# Reading a nanobody interface with a BrnT family toxin

The target is a BrnT family toxin from Pseudomonadota, possibly a single domain of the protein. Its binding site covers a face of β-strands, the end of a helix and the neighbouring loops.

Target sequence: MKITFDPHKNARNRQKQGIDLAEIEAVFYDPYAITIEDLDHDEERFVTIGQDHLGRVVIVAYHYRGNHELRVISARTAQRHERQHDEQEAHHARTR

Starting nanobody (VHH): EVQLVESGGGLVQAGGSLRLSCVASGITIDSRMLAWYRQPPGNERDWVATIIARSLFLADSVKGRFTVSRDNAKNTLYLQMNSLEPEDTATYYCWDLQGQIWGQGTLVTVSS

Here is the predicted structure of the unmutated complex.
Amino acid sequence: MKITFDPHKNARNRQKQGIDLAEIEAVFYDPYAITIEDLDHDEERFVTIGQDHLGRVVIVAYHYRGNHELRVISARTAQRHERQHDEQEAHHARTR
Amino acid sequence: EVQLVESGGGLVQAGGSLRLSCVASGITIDSRMLAWYRQPPGNERDWVATIIARSLFLADSVKGRFTVSRDNAKNTLYLQMNSLEPEDTATYYCWDLQGQIWGQGTLVTVSS
Repeated sequence: MKITFDPHKNARNRQKQGIDLAEIEAVFYDPYAITIEDLDHDEERFVTIGQDHLGRVVIVAYHYRGNHELRVISARTAQRHERQHDEQEAHHARTR
Repeated sequence: EVQLVESGGGLVQAGGSLRLSCVASGITIDSRMLAWYRQPPGNERDWVATIIARSLFLADSVKGRFTVSRDNAKNTLYLQMNSLEPEDTATYYCWDLQGQIWGQGTLVTVSS
């Protein structure tokens, strides 16, 4: 997997959200992560909701460039209502 | 454990069609980022297609000829290959991006 981002957007994301876009790769490897299309934009954009390396539930917005390349736009921690689906999947995994 | 098993490969004449299957176990393929790759004889593995949610991304060389679909009830990913050409001869692999898991591959041979 190849993850790229705009360094200026990363600086803003670190300042506003406390998340470094260079450090969210684990979100894409979370086996319980959920990926949806973000249809509110003129270009194809995806949102993945999953746990980062610190165990935070994070929402990552990105473009897919083909051949494992992801262009990350922003990342933020999930709000309460956004975490409910991810926590339900994590609960099912723990009961195995 | 997580496993991906490809099947449906074989010998087909140019212009023909073939559907490959990738059956997953240990994961649910619903809403995952899944891909097809192929390795022609003596060459490196090339990207063919990726499905993310309901969006399909295709390599230029297969646009208009190949498509991908999921059957969530069977936990199976499909690669439908139409208008096959000899250059499509390769071992085809299913790949789960999130789990970083490859299948074993299925050989497709397209004869002229």

All structures and outcomes here are computed predictions, and none comes from an assay. Residues are numbered sequentially along each chain, not by an antibody scheme. Every substitution is in the binder, and each candidate is compared with the working design, the best so far.

## The strand face and its rim

Gain, loss or no change from M33Y with S55N? A large predicted loss. In CDR1, M33 only grazes target T35 and Y62, while S55 in CDR2 hydrogen-bonds to target E37 through both backbone and side chain and rests against F46. The candidate has no reliable docking. Both replacements are bulkier, so crowding is plausible at either position.

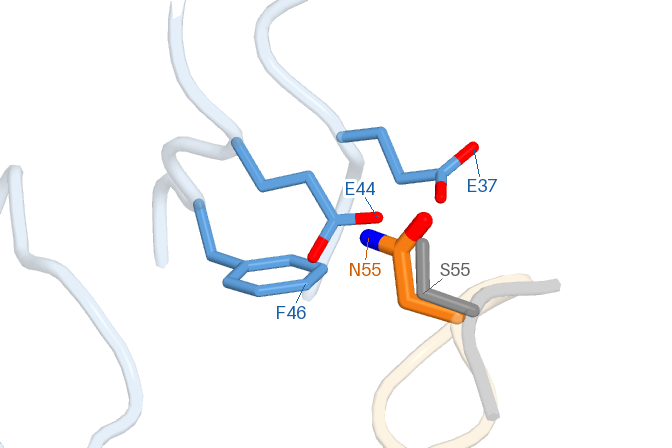
S55N overlaid on the earlier pose near target E37, E44 and F46, with the old side chain gray, the new one orange and target residues blue. The close-ups each come from a single predicted structure, whose polar contacts are dashed; the discussion ignores those that don't recur across predictions.

Consider W95T: does it raise, lower or preserve binding? It lowers predicted binding. W95 in CDR3 lies against target H68, and with threonine the complex becomes uncertain. A short side chain probably cannot replace the broad surface that an indole ring offers a histidine.

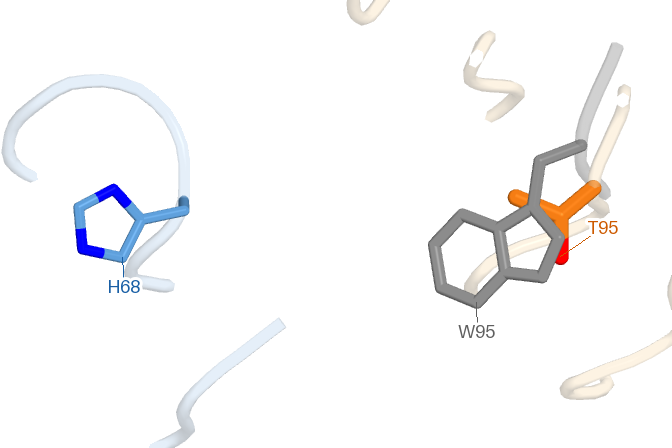
W95T beside target H68.

What is the verdict on S55Y with Q100R? Strongly detrimental, by prediction. Along with serine's bonds to target E37, this pair puts at risk the hydrogen bond and packing between Q100 in CDR3 and target Y29. No dependable pose emerges. Tyrosine may be too large for the serine's place, though the paired change cannot establish that.

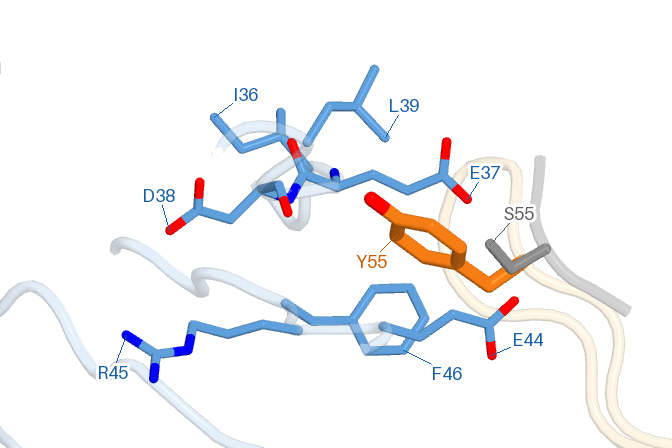
S55Y overlaid on the earlier pose among target residues including E37, E44 and F46.

What should we expect from S31K with I52Q? Binding is likely much impaired. S31 in CDR1 only brushes target T35, but I52 in CDR2 sits against the rings of target F46 and Y64. The modelled binder no longer settles convincingly. A polar amide seems a poor partner for this aromatic patch, and the long, charged lysine may add trouble.

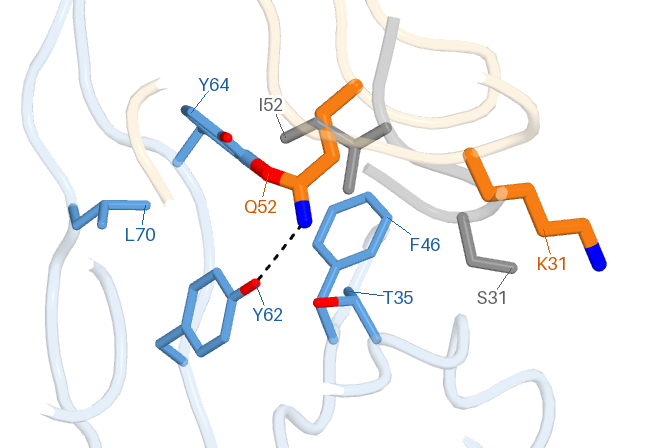
I52Q and S31K with target T35, F46, Y62, Y64 and L70.

What happens to affinity when L97Y and Q98K enter CDR3? Predicted affinity falls sharply. L97 touches target M1 and H68, and Q98 hydrogen-bonds to the backbone of target D30. With no trustworthy pose for the candidate, we cannot tell whether the added bulk or the added charge matters more.

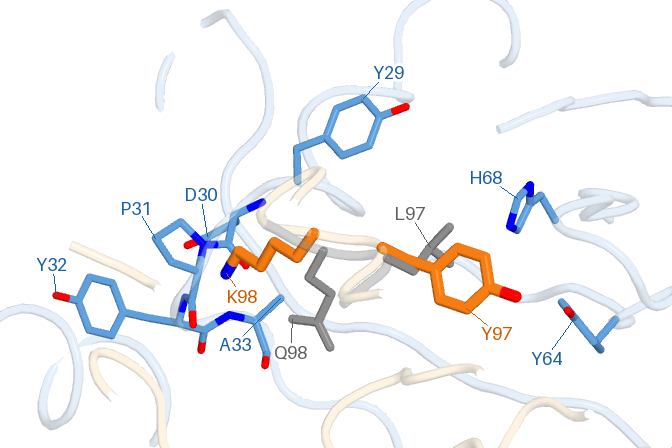
Q98K and L97Y overlaid on the earlier pose near target Y29, D30, P31 and H68.

Should R32H with F57Y go into affinity maturation? No; the pair is predicted to undermine binding severely. R32 in CDR1 donates a hydrogen bond to the backbone of target P31, and F57 in CDR2 lies against target E44, F46 and Y64. The docking becomes unreliable. Histidine may lack arginine's reach, but neither substitution is tested alone.

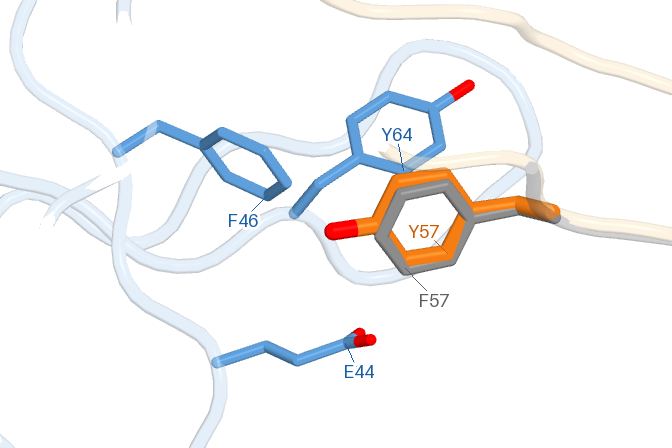
F57Y overlaid on the earlier pose beside target E44, F46 and Y64.

Is there a gain, a loss or no change from S31G with A53P? A large computed loss. S31 skims target T35, and A53 in CDR2 skims T35 and E37, so these light contacts hardly explain why the pose becomes uncertain. Glycine loosens a backbone and proline constrains it, so altered loop shapes are a possible cause.

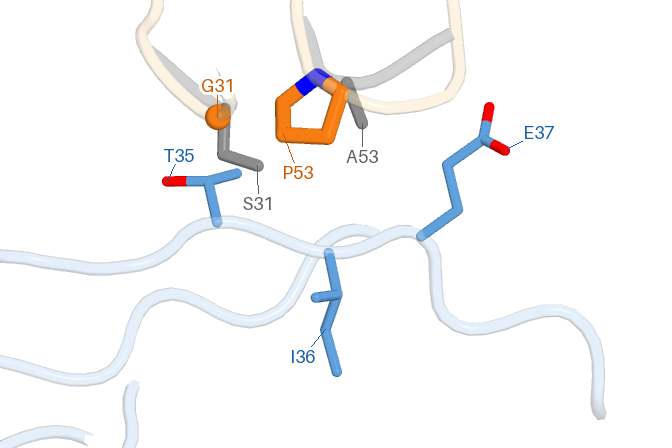
A53P and S31G overlaid on the earlier pose along target T35, I36 and E37.

Take R32N with F57N: is binding raised, lowered or preserved? It is greatly lowered in the prediction, and no credible docking remains. Asparagine is much shorter than the arginine that reaches target P31, and it has no ring to lay against target F46 and Y64. Either loss could matter. The starting nanobody is still the working design.

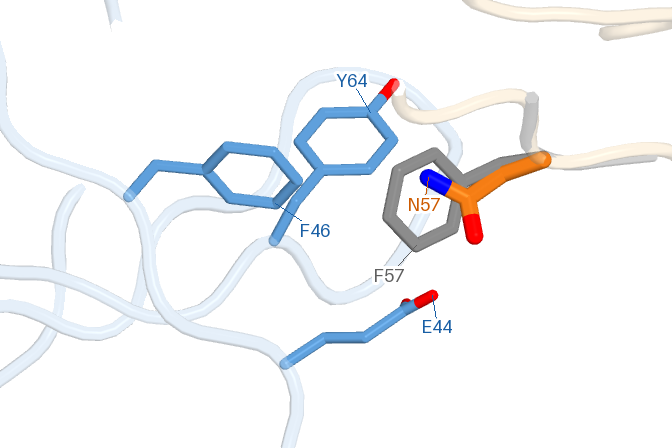
F57N overlaid on the earlier pose near target E44, F46 and Y64.

## The helix end and the aromatic patch

How should we judge Q98H? Beneficial, according to the prediction. Where glutamine bonds to the backbone of target D30, histidine bonds to the backbone of target F28 and to T35, and nestles against F28 and A33. Its ring can both pack and hydrogen-bond, which seems to suit this junction of helix and strand.

CDR1 engages more closely too: S31 forms a backbone-to-backbone hydrogen bond with target T35, R32 bonds to the backbone of target A33, and M33 meets target Y62. Q98H joins the working design.

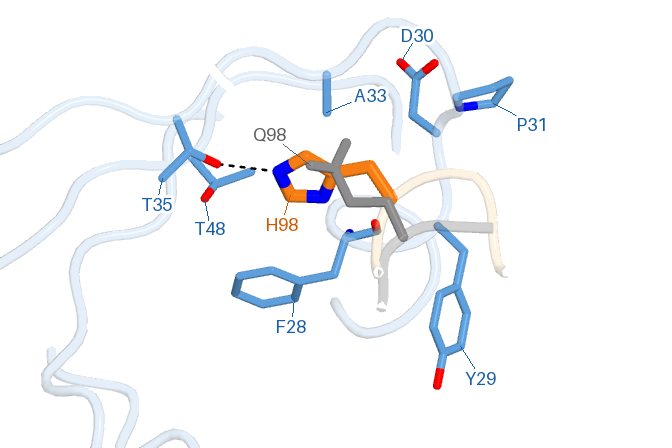
Q98H among target residues including F28, D30, A33 and T35.

What is the expected outcome of F57L? Binding is likely far weaker. Phenylalanine spans target F46 and Y64, whereas leucine retains only Y64. Hydrophobicity alone appears insufficient here, and a flat ring is probably needed to cover both partners.

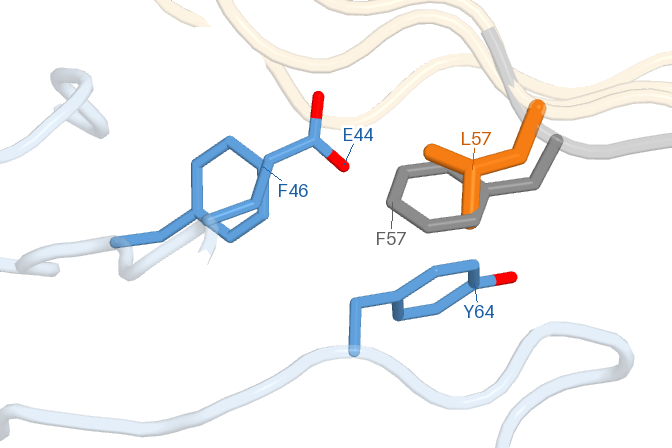
F57L beside target E44, F46 and Y64.

Where does affinity go with I52Y? Steeply down, as modelled. Isoleucine fits against target F46 and Y64, while tyrosine leaves the binder without a convincing placement. An aromatic patch does not welcome a ring at every position, and this one may have room only for something compact.

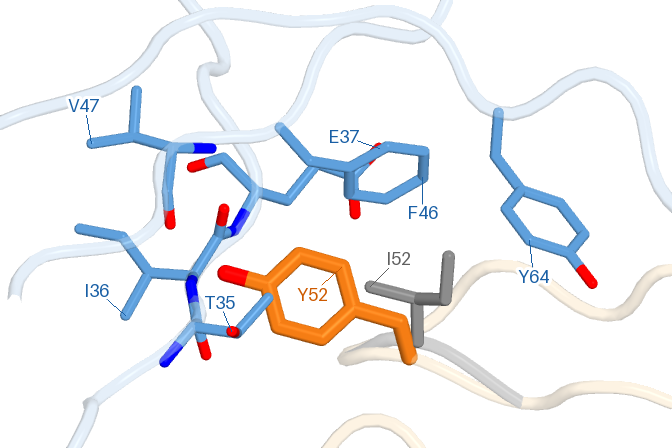
I52Y overlaid on the earlier pose near target T35, E37, F46 and Y64.

Should M33I with Q100R be carried forward? Yes; the pair seems to boost predicted binding. Methionine lies against target Y62 and Y64, whereas isoleucine turns to T35. R100 keeps the packing against target Y29, and binder W95 gains a hydrogen bond to target H68.

A branched side chain may seat well against the strand, and arginine can lie along a tyrosine ring, but we cannot divide the credit. Both enter the working design. The earlier loss with S55Y and Q100R now points more toward S55Y, although the background differs.

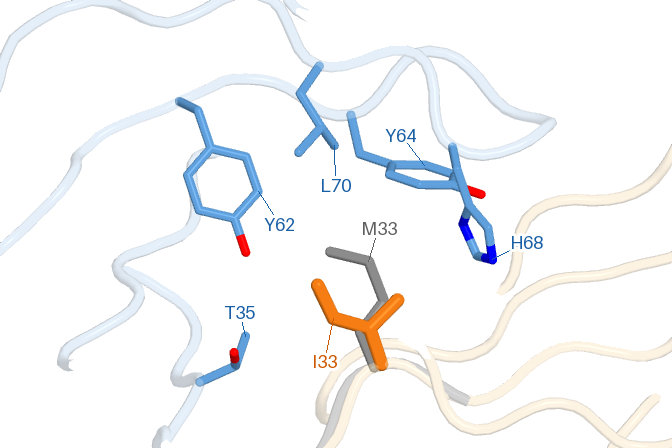
M33I with target T35, Y62, Y64, H68 and L70.

Do I52Y and H98Q bring a gain, a loss or no change? A heavy predicted loss, with no secure pose. The pair gives up histidine's contacts with target F28, A33 and T35 and again puts tyrosine beside target F46 and Y64. Each change is unfavorable alone in earlier comparisons, so both probably contribute.

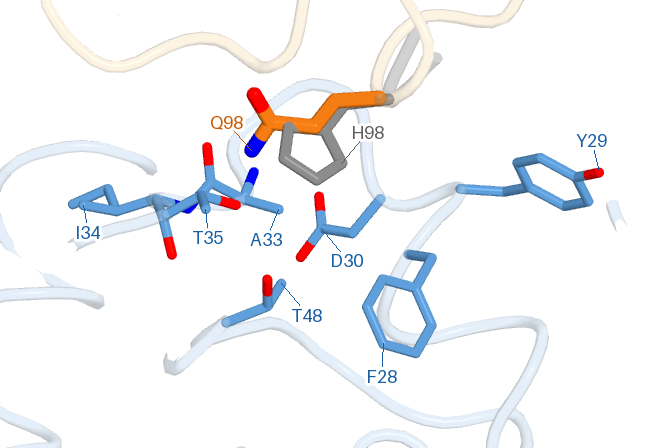
H98Q overlaid on the earlier pose near target F28, D30, A33 and T35.

Now consider I52W: does it raise, lower or preserve binding? It lowers computed binding drastically. Isoleucine's fit against target F46 and Y64 gives way to an uncertain complex. Taken with the glutamine and tyrosine candidates, this suggests that position 52 needs a side chain that is both nonpolar and modest in size.

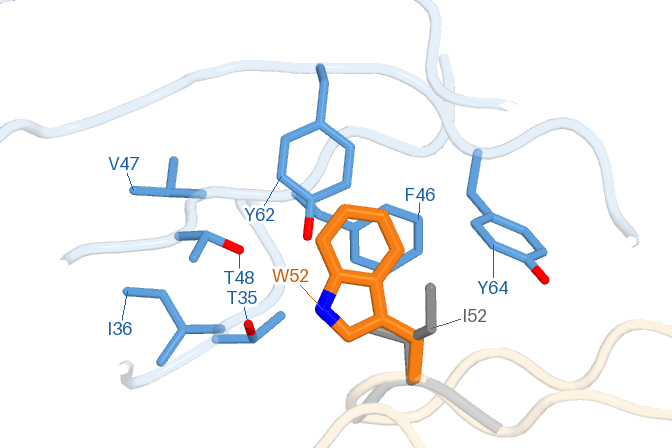
I52W overlaid on the earlier pose among target residues including F46, T48, Y62 and Y64.

What is the verdict on I33L with R100Q? Detrimental, as predicted. Leucine leaves target T35 and only grazes L70, while glutamine still lies against target Y29. Binder A53 and W95 pick up target I36 and M1, respectively. However, the hydrogen bonds from framework Y37 to target N67 and from W95 to target H68 disappear, as does L97's contact with H68. Side-chain shape at position 33 may matter, though the change at 100 could share responsibility.

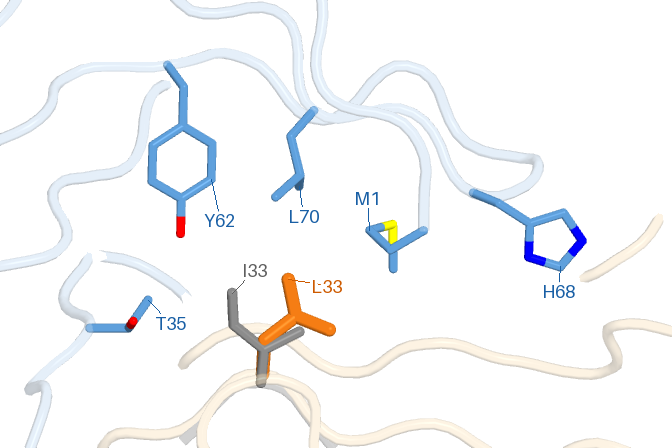
I33L with target M1, T35, Y62, H68 and L70.

## CDR2 and the loops around it

What do we expect from T50W with F57Y? Binding is likely improved. T50 in CDR2 touches and hydrogen-bonds to target Y64. Tryptophan keeps the packing, extends to target M1 and hydrogen-bonds to H68 instead. Y57 preserves the ring contacts with target F46 and Y64 and adds a hydrogen bond to E44.

Binder I33, W47 and A53 gain contacts with target F28, H68 and T35, respectively. In exchange, binder Y37 loses its bonds to target N67 and H68, and W47 leaves target G66. Both new rings combine surface with a hydrogen-bond donor, which plausibly outweighs these losses, but neither is isolated. The working design takes both. F57Y is evidently tolerated here, which casts suspicion on its earlier partner, R32H.

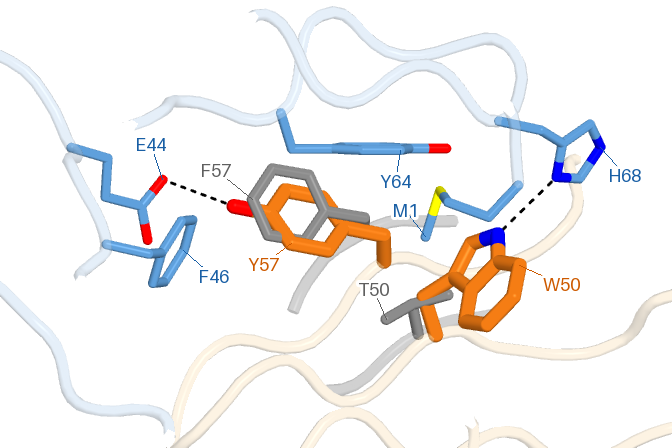
F57Y and T50W against target M1, E44, F46, Y64 and H68.

What happens to affinity with S31T and W50M? It is predicted to drop sharply. T31 keeps the backbone bond to target T35 and adds contact with I34. M50 retains target M1 but loses Y64 and the bond to H68. Position 50 is the likelier cause, since both threonine and tryptophan there engage Y64 and make a hydrogen bond, while methionine does neither.

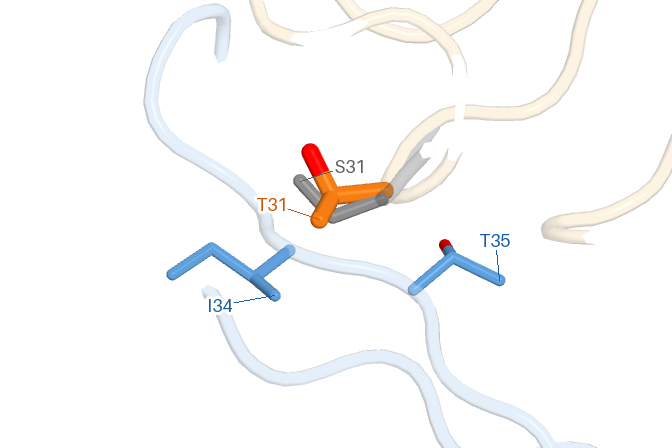
S31T beside target I34 and T35.

Do R54S and H98Q belong in the next design? No; they are expected to weaken binding greatly, and the docking becomes doubtful. R54 in CDR2 has only a glancing contact with target E37, whereas H98 ties together target F28, A33 and T35. Losing histidine is the more obvious explanation, though removing a positive charge near a glutamate may also count.

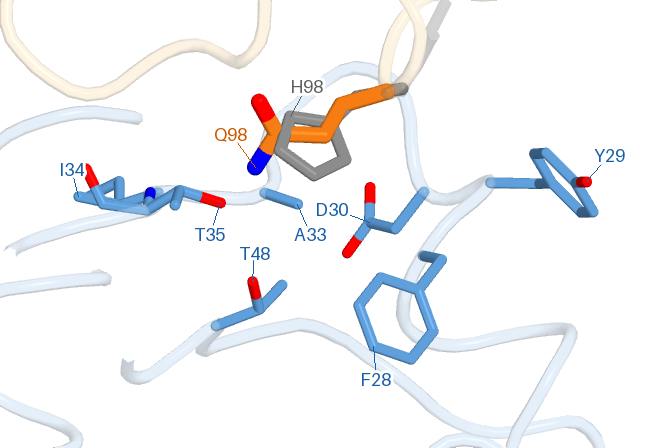
H98Q overlaid on the earlier pose beside target F28, A33, I34 and T35.

Gain, loss or no change from Y57L with G99H? A large modelled loss, again without a reliable pose. Leucine lacks the hydroxyl that bonds to target E44 and the ring that covers F46 and Y64, echoing F57L. G99 in CDR3 only skims target P31, and histidine there might crowd or reshape the loop.

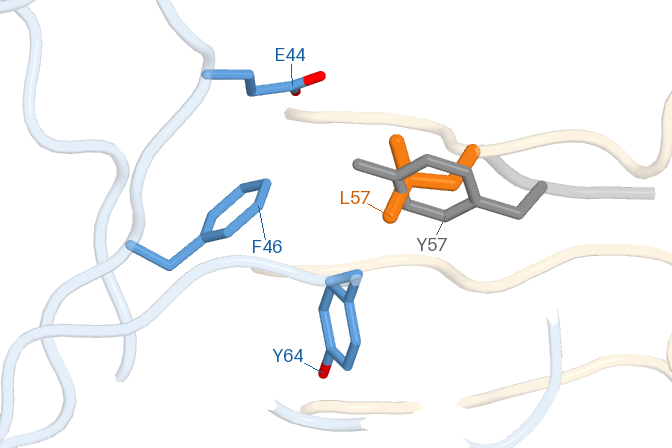
Y57L near target E44, F46 and Y64.

## The whole interface

The best design overall carries M33I, T50W, F57Y, Q98H and Q100R. It is predicted to bind far better than the starting nanobody, and its modelled interface is confident.

Final sequence: EVQLVESGGGLVQAGGSLRLSCVASGITIDSRILAWYRQPPGNERDWVAWIIARSLYLADSVKGRFTVSRDNAKNTLYLQMNSLEPEDTATYYCWDLHGRIWGQGTLVTVSS

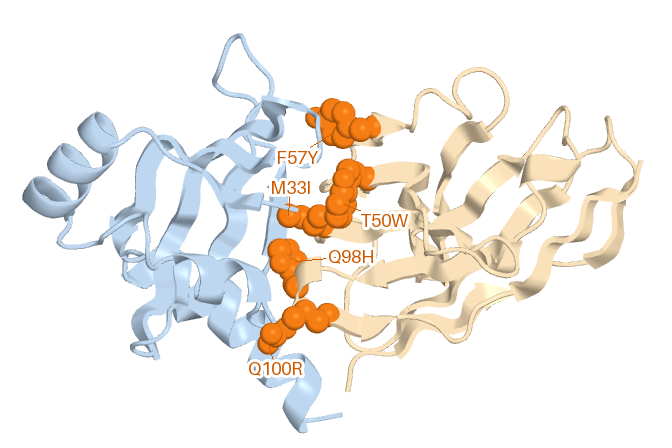
The final complex, with the target pale blue, the binder pale orange and side chains that differ from the start as orange spheres.

What does this target want from a binder? Against target F46 and Y64, the predictions favor compact isoleucine at binder position 52 and an aromatic ring at 57, where tyrosine also reaches target E44. They favor tryptophan at 50 to span target M1, Y64 and H68, and small, polar serine at 55 to bond with target E37 and E44.

Toward the helix, the clearest single preference is histidine at 98, meeting target F28, A33 and T35. Binder I33, L97 and R100 add packing around target F28 and Y29, while S31 and R32 hydrogen-bond to the target's backbone.

The predictions argue against large rings at 52, leucine at 57, threonine in place of W95 and a return to glutamine at 98. With less certainty, because these changes come in pairs, they also discourage a polar residue at 52, bulk at 55, a shorter side chain at 32, methionine at 50 and proline at 53.